# Minibinder contacts with a TrkA C-terminal domain-containing protein

The starting design was a 66-residue, three-helix minibinder set against a TrkA C-terminal domain-containing protein from Ilumatobacter. All structures and outcomes here were computed, and none was tested experimentally.

Target sequence: MAAVTVFGTVGDRLLSLSLLDVIYQGAGETLRAVNLHDESGPLVLALRPPGDNFIINPTGDYRLEPGHVIVAVGTDQDLLRLENLAKGSS

Starting design: MSKSISKYRKVFRKLAKSKSHRKILKEILNQLAEAKESKDEKEKEKASKKIFSFLDYADKIYSKSQ

Predicted structure:
């Protein structure tokens, strides 16, 4: 899939927003381990553990598991990579 | 180069330190999640616009008041 969510403009940039359900994530890797930490890739705004409320600006130590919801902003390429990770498509 | 996403990462980090801004963002995110679950495209678009407006606000406030 080329587009994940609605394109938006932030300032004079083109960025997309995605809200994704984590369906398949084998070993429960951390945000840092899958390159979703603060310094590269999409900007993870929040994640929601199963049965909990959203955690804003999560640290790289948070572990992704099935049932998590991820909300991120990034380019189409960034968000396509994130979608593939969340769905387990390799 | 993703220079703009890096800038929004920085201003978002500053905005996220505020308890009141985190509360507002959680409310918008819950609205977005509920709209996705119910397949309400109108509410999904509305919540998405609020998130981008929130990021634009952060950029305006924190980028210029350095």
């Amino acid at each position: 899939m080329a587009a994940v969510t609605v394109f938006g403009t932030v300032g004079d940039r083109l960025l997309s927003l995605s809200l994704l359900d984590v369906i398949y994530q084998g070993a429960g890797e951390t945000l840092r381990a899958v390159n979703l930490h603060d310094e590269s890739g999409p900007l993870v705004l929040a994640l929601r553990p199963p049965g909990d409320n959203f955690i804003i600006n999560p640290t790289g130590d948070y572990r992704l598991e099935p049932g998590h919801v991820i909300v991120a902003v990034g380019t189409d390429q960034d968000l396509l990579r994130l979608e593939n990770l969340a769905k387990g498509s390799s | 180069m993703s220079k703009s996403i890096s800038k929004y990462r920085k201003v978002f980090r500053k905005l996220a330190k505020s308890k009141s801004h985190r509360k507002i963002l959680k409310e918008i995110l819950n609205q977005l999640a509920e709209a996705k679950e119910s397949k309400d495209e109108k509410e999904k678009e509305k919540a998405s616009k609020k998130i981008f407006s929130f990021l634009d606000y952060a950029d305006k406030i924190y980028s210029k008041s350095q």

Helix 1 laid Ile5 and Phe12 around the target's Leu43, while Arg9 reached the target loop containing Glu39. Helix 2 ran across the target's Ile56 and Phe54 toward its Asp21, and helix 3 rested Ile51 and Phe52 on the target's Leu17. Each trial edited the best binder so far, called the template.

## The hydrophobic face and its charged rim

Trial 1 put lysine in place of Ser4, arginine in place of Ala16, proline in place of Glu37 and arginine in place of Leu55. The predicted effect on affinity was strongly detrimental. No reliable pose emerged. Leu55 had grazed the target's Val10, Leu45 and Val73, a poor setting for a charge, and proline may have disturbed helix 2, but neither edit was tested alone.

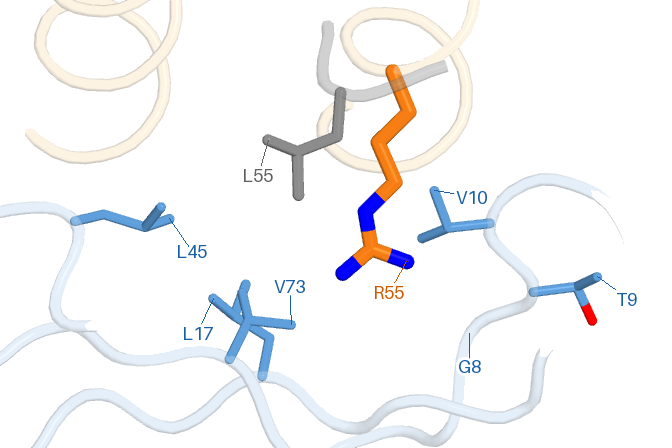
Arginine in place of Leu55, overlaid on the template's pose near target Val10, Leu45 and Val73, with the old side chain gray, the new orange and target residues blue. Only one of the repeated predictions is pictured each time, with dashes for its possible hydrogen bonds; the discussion ignores those that don't recur across predictions.

Trial 2 used methionine in place of both Arg9 and Phe12, glutamine in place of Arg22 and threonine in place of Leu25. With these acquired, the complex was predicted to be far less stable. The binder could not be placed with confidence. Phe12, Arg22 and Leu25 had all covered the target's Ile56, so smaller side chains may have left that patch poorly packed.

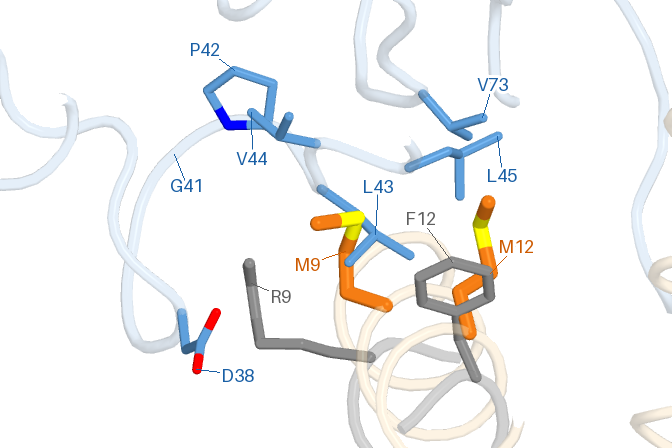
Methionine in place of Arg9 and Phe12, overlaid on the template's pose near target Gly41, Leu43 and Leu45.

Trial 3 put alanine in place of Ser4, lysine in place of Arg9, leucine in place of Lys26 and valine in place of Ile51. Recognition of the target was expected to continue about unaltered. Lys9 still hydrogen-bonded to the target's loop backbone, and Ala4 and Val51 kept the old partners. Leu26 held the target's Phe54 but no longer its Ile56. The starting design remained the template.

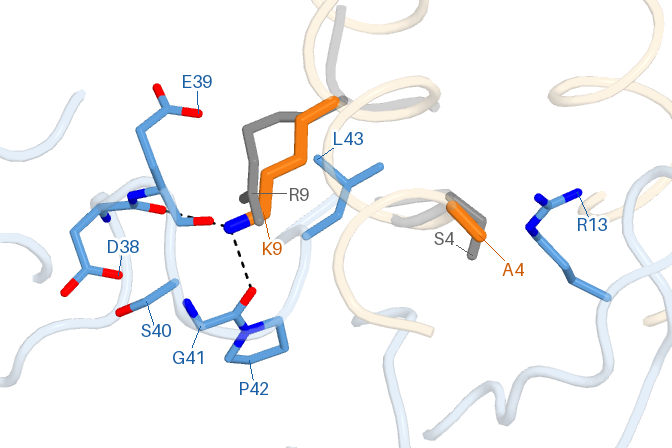
Lysine in place of Arg9 and alanine in place of Ser4, with target Arg13, Asp38, Glu39 and Gly41.

Trial 4 brought asparagine in place of Ser2, threonine in place of both Ser4 and Lys44, and arginine in place of Leu32. The computed effect on affinity was beneficial, and this became the template. Arg32 preserved packing against the target's Leu19 and added a salt bridge to its Asp21, as suits a long side chain with a charged tip. The other edited residues made no lasting contact. The bridge was a plausible cause, although the pose also shifted, bringing Ile51 onto the target's Leu19 and taking Tyr8 off its Val10.

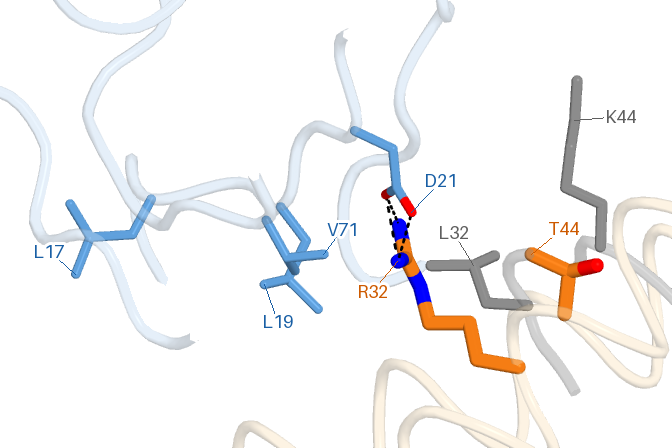
Arginine in place of Leu32 and threonine in place of Lys44, with target Leu19 and Asp21.

Trial 5 put leucine in place of Ile5 and lysine in place of Ala33. Once the binder acquired them, the modelled complex was more stable, and both were carried into the template. Position 5 traded the target's Pro42 and Leu43 for its Leu17 and Val73. Lys33 kept the target's Phe54 and reached its Arg48, presumably packing through the hydrocarbon stem, since both tips are positive. Binder Asn2 also met the target's Thr75. Either edit could have supplied the gain.

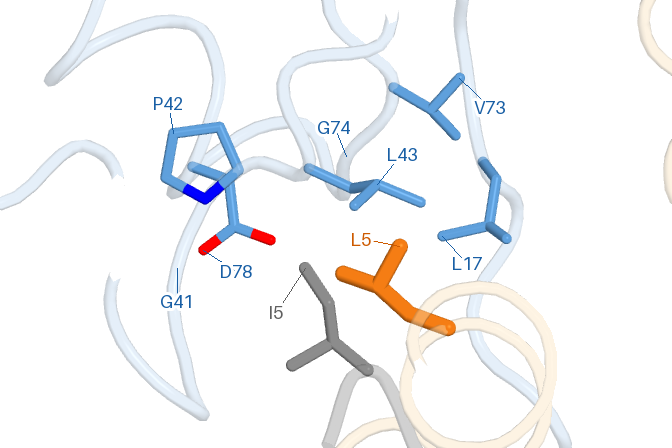
Leucine in place of Ile5, among target Leu17, Pro42, Leu43 and Val73.

## The Glu39 loop, the aromatic contacts and the outer surface

Trial 6 used lysine in place of Arg9, tyrosine in place of Arg13, glycine in place of Arg22 and valine in place of Leu25. Recognition was predicted to deteriorate sharply, and the pose became uncertain. Lys9 had been tolerated in trial 3, which cast suspicion on the others. Tyrosine could not replace the salt bridge to the target's Glu39, while glycine and valine, both poorer helix formers, offered less surface to its Ile56.

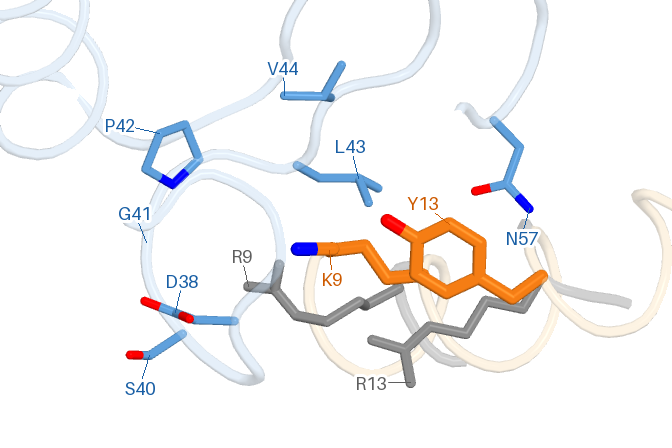
Lysine in place of Arg9 and tyrosine in place of Arg13, overlaid on the template's pose near target Ser40, Gly41 and Leu43.

Trial 7 put phenylalanine in place of Met1, leucine in place of both Phe12 and Phe52, and isoleucine in place of Ser48. The expected effect on affinity was severely detrimental. No dependable arrangement was found. Phe12 had lain against the target's Leu43, Leu45, Ile56 and Asn57, and Phe52 against its Leu17, Ser18, Leu19 and Val73. Leucine, though hydrophobic, may have been too small to span those surfaces.

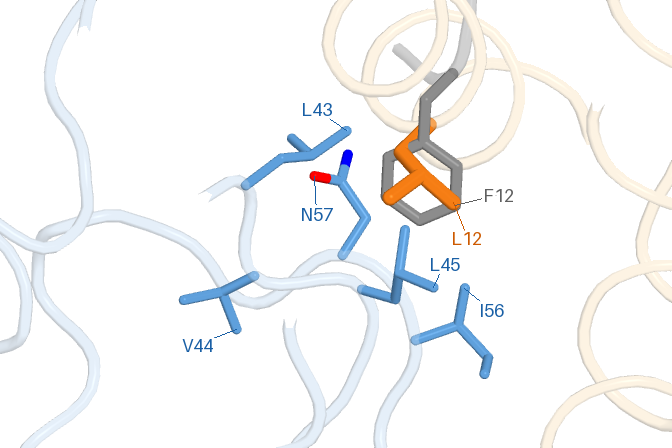
Leucine in place of Phe12, overlaid on the template's pose near target Leu43, Leu45, Ile56 and Asn57.

Trial 8 brought serine in place of Ala16, valine in place of Ile24, leucine in place of Lys26 and tyrosine in place of Phe52. With these, the complex was computed to be much less stable. Tyr52 gained a hydrogen bond to the backbone of the target's Leu17 but left its Val73. The binder shifted, positions 12 and 26 lost the target's Ile56, and Asn30 lost its hydrogen bond to the target's Asn53. The new bond apparently could not offset these losses.

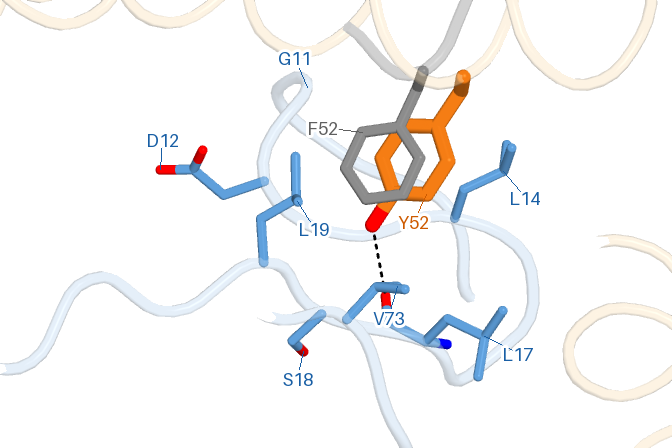
Tyrosine in place of Phe52, with target Leu14, Leu17, Leu19 and Val73.

Trial 9 put arginine in place of both Lys14 and Lys50. Predicted recognition continued essentially unchanged, and the template was kept. Neither position engaged the target steadily before or after, and both stayed positively charged.

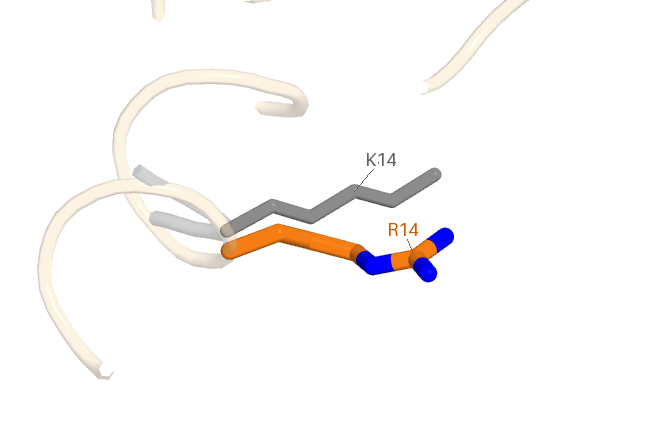
Arginine in place of Lys14, with no target residue close enough to draw.

## The Phe54 and Ile56 patch and the helix 1 contacts

Trial 10 used leucine in place of Lys26 and lysine in place of Glu37. The modelled effect on affinity was strongly detrimental. The binder took a different pose, with position 26 leaving the target's Phe54 and Ile56 for its Gly8 and Leu17, and Lys37 just brushing its Glu39. An added hydrophobic side chain may have favored a competing arrangement, although Leu26 had been tolerated in the different background of trial 3.

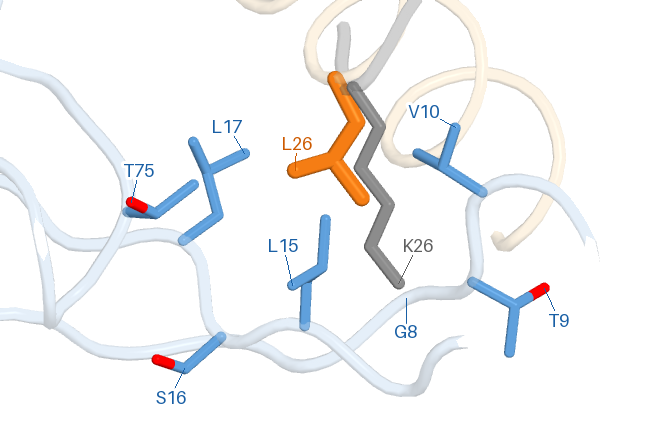
Leucine in place of Lys26 near target Gly8 and Leu17, with the template overlaid on the variant's pose.

Trial 11 put methionine in place of Leu5, leucine in place of Arg9, alanine in place of Arg13 and glutamate in place of Ala16. A binder carrying these was expected to form a far less stable complex. Met5 touched more of the target, but Leu9 could not hydrogen-bond to the backbone of the target's Glu39 and Gly41, and Ala13 gave up the salt bridge. Losing positive charge beside this acidic loop probably outweighed the extra packing.

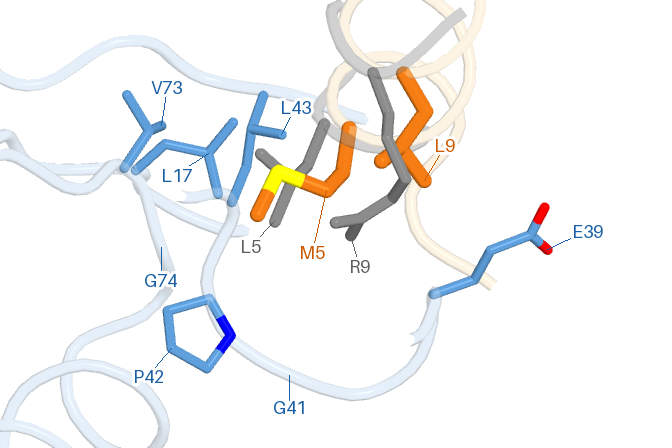
Methionine in place of Leu5 and leucine in place of Arg9, with target Glu39, Gly41, Leu43 and Val73.

Trial 12 brought alanine in place of both Met1 and Leu29, valine in place of Ala16 and tyrosine in place of Leu55. With these edits made, computed recognition deteriorated greatly. Ala29 still touched the target's Phe54 but fell short of its Val71. Val16 reached the target's Ile56 while Phe12 lost it, and Tyr55 made no lasting contact. Binder Leu5 also left the target's Val73, suggesting looser packing across the face.

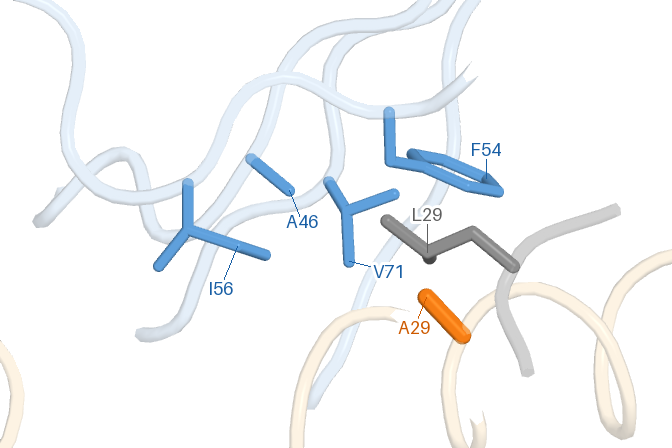
Alanine in place of Leu29, with target Phe54, Ile56 and Val71.

Trial 13 put leucine in place of Lys26 and alanine in place of Lys64. The predicted effect on affinity was heavily detrimental. The pose shifted, Leu26 settled on the target's Gly8, and Arg22 came off the target's Ile56. Position 64 had no steady contact in either form, making this the clearest sign that the template depended on Lys26.

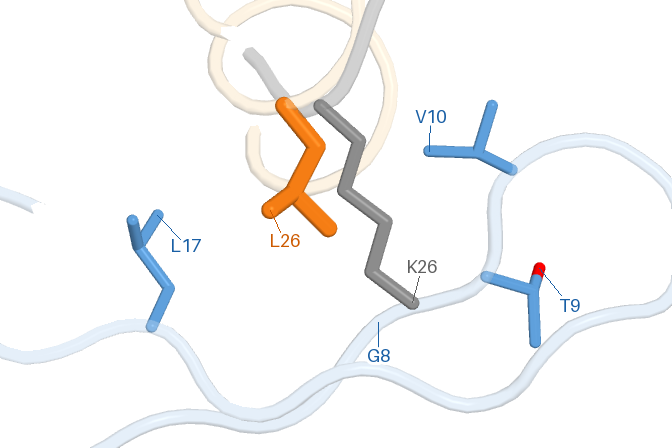
Leucine in place of Lys26 near target Gly8 and Val10, with the template overlaid on the variant's pose.

Trial 14 used tyrosine in place of Lys26 and methionine in place of Asn30. With both acquired, the complex was predicted to be much less stable. There was no trustworthy pose to inspect. Both original residues had leaned on the target's Phe54, and methionine was unlikely to reproduce the hydrogen bond from Asn30 to the target's Asn53.

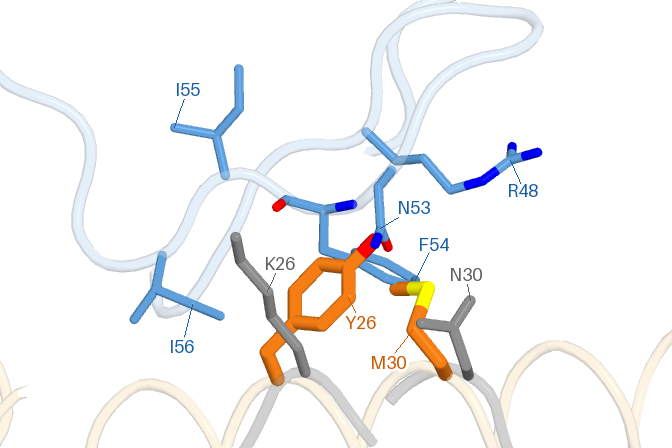
Tyrosine in place of Lys26 and methionine in place of Asn30, overlaid on the template's pose near target Asn53, Phe54 and Ile56.

Trial 15 put valine in place of Leu5 and asparagine in place of Leu25. Recognition was expected to deteriorate markedly, and the binder's placement was unresolved. Valine may have been too short to bridge the target's Leu17 and Val73, and polar asparagine was probably a poor partner for its Ile56.

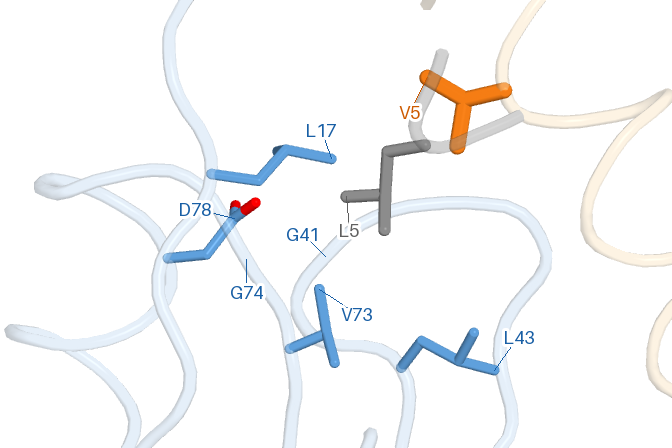
Valine in place of Leu5, overlaid on the template's pose near target Leu17, Leu43 and Val73.

Trial 16 brought phenylalanine in place of Tyr8 and glutamine in place of Lys33. The computed effect on affinity was strongly detrimental. Yet Phe8 kept the target's Leu17, and Gln33 its Arg48 and Phe54. Only the packing of Asn30 against the target's Phe54 was lost, so the contacts did not explain so large a drop.

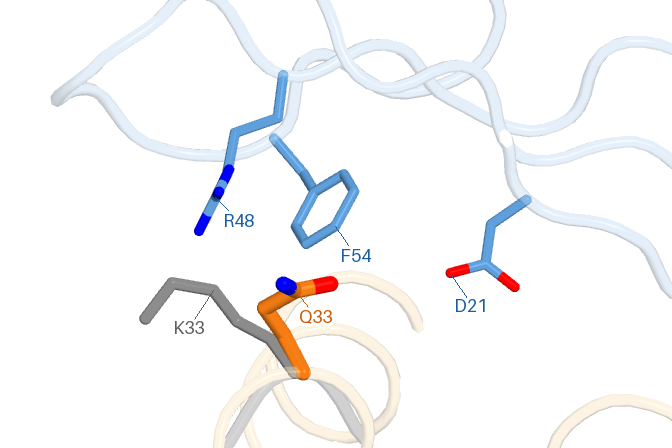
Glutamine in place of Lys33 near target Asp21, Arg48 and Phe54, with the template overlaid on the variant's pose.

## The interface as a whole

The best design was the template from trial 5, which had a confidently modelled interface and was predicted to be far better than the start. It carried asparagine in place of Ser2, threonine in place of Ser4 and Lys44, leucine in place of Ile5, arginine in place of Leu32 and lysine in place of Ala33.

Final design: MNKTLSKYRKVFRKLAKSKSHRKILKEILNQRKEAKESKDEKETEKASKKIFSFLDYADKIYSKSQ

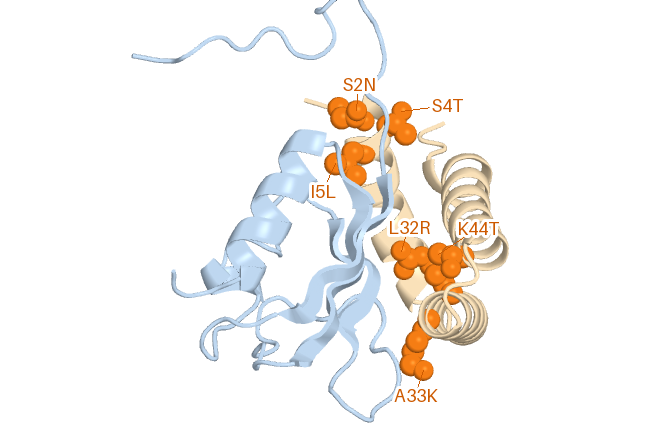
The final complex, with the target pale blue, the binder pale orange and side chains that differ from the start as orange spheres.

Because edits came in groups, preferences at single positions remained inferences. The predictions favored a well-filled hydrophobic center: phenylalanine at binder positions 12 and 52 and leucine at 5, 25 and 29, covering the target's Leu17, Leu19, Leu43, Leu45, Phe54, Ile56, Val71 and Val73. Around it they favored long, positive side chains, with Arg9 (or possibly lysine) and Arg13 at the target's Glu39 loop, Arg32 and Lys36 at its Asp21, and Arg22, Lys26 and Lys33 along its Ile56 and Phe54. Binder Asn30 supplied a polar partner for the target's Asn53.

The predictions generally went against designs that shrank the central side chains or made them polar, stripped positive charge from beside the acidic loop, or put proline or glycine into helix 2. Once Arg32 and Lys33 were present, they also disfavored every design with leucine or tyrosine in place of Lys26.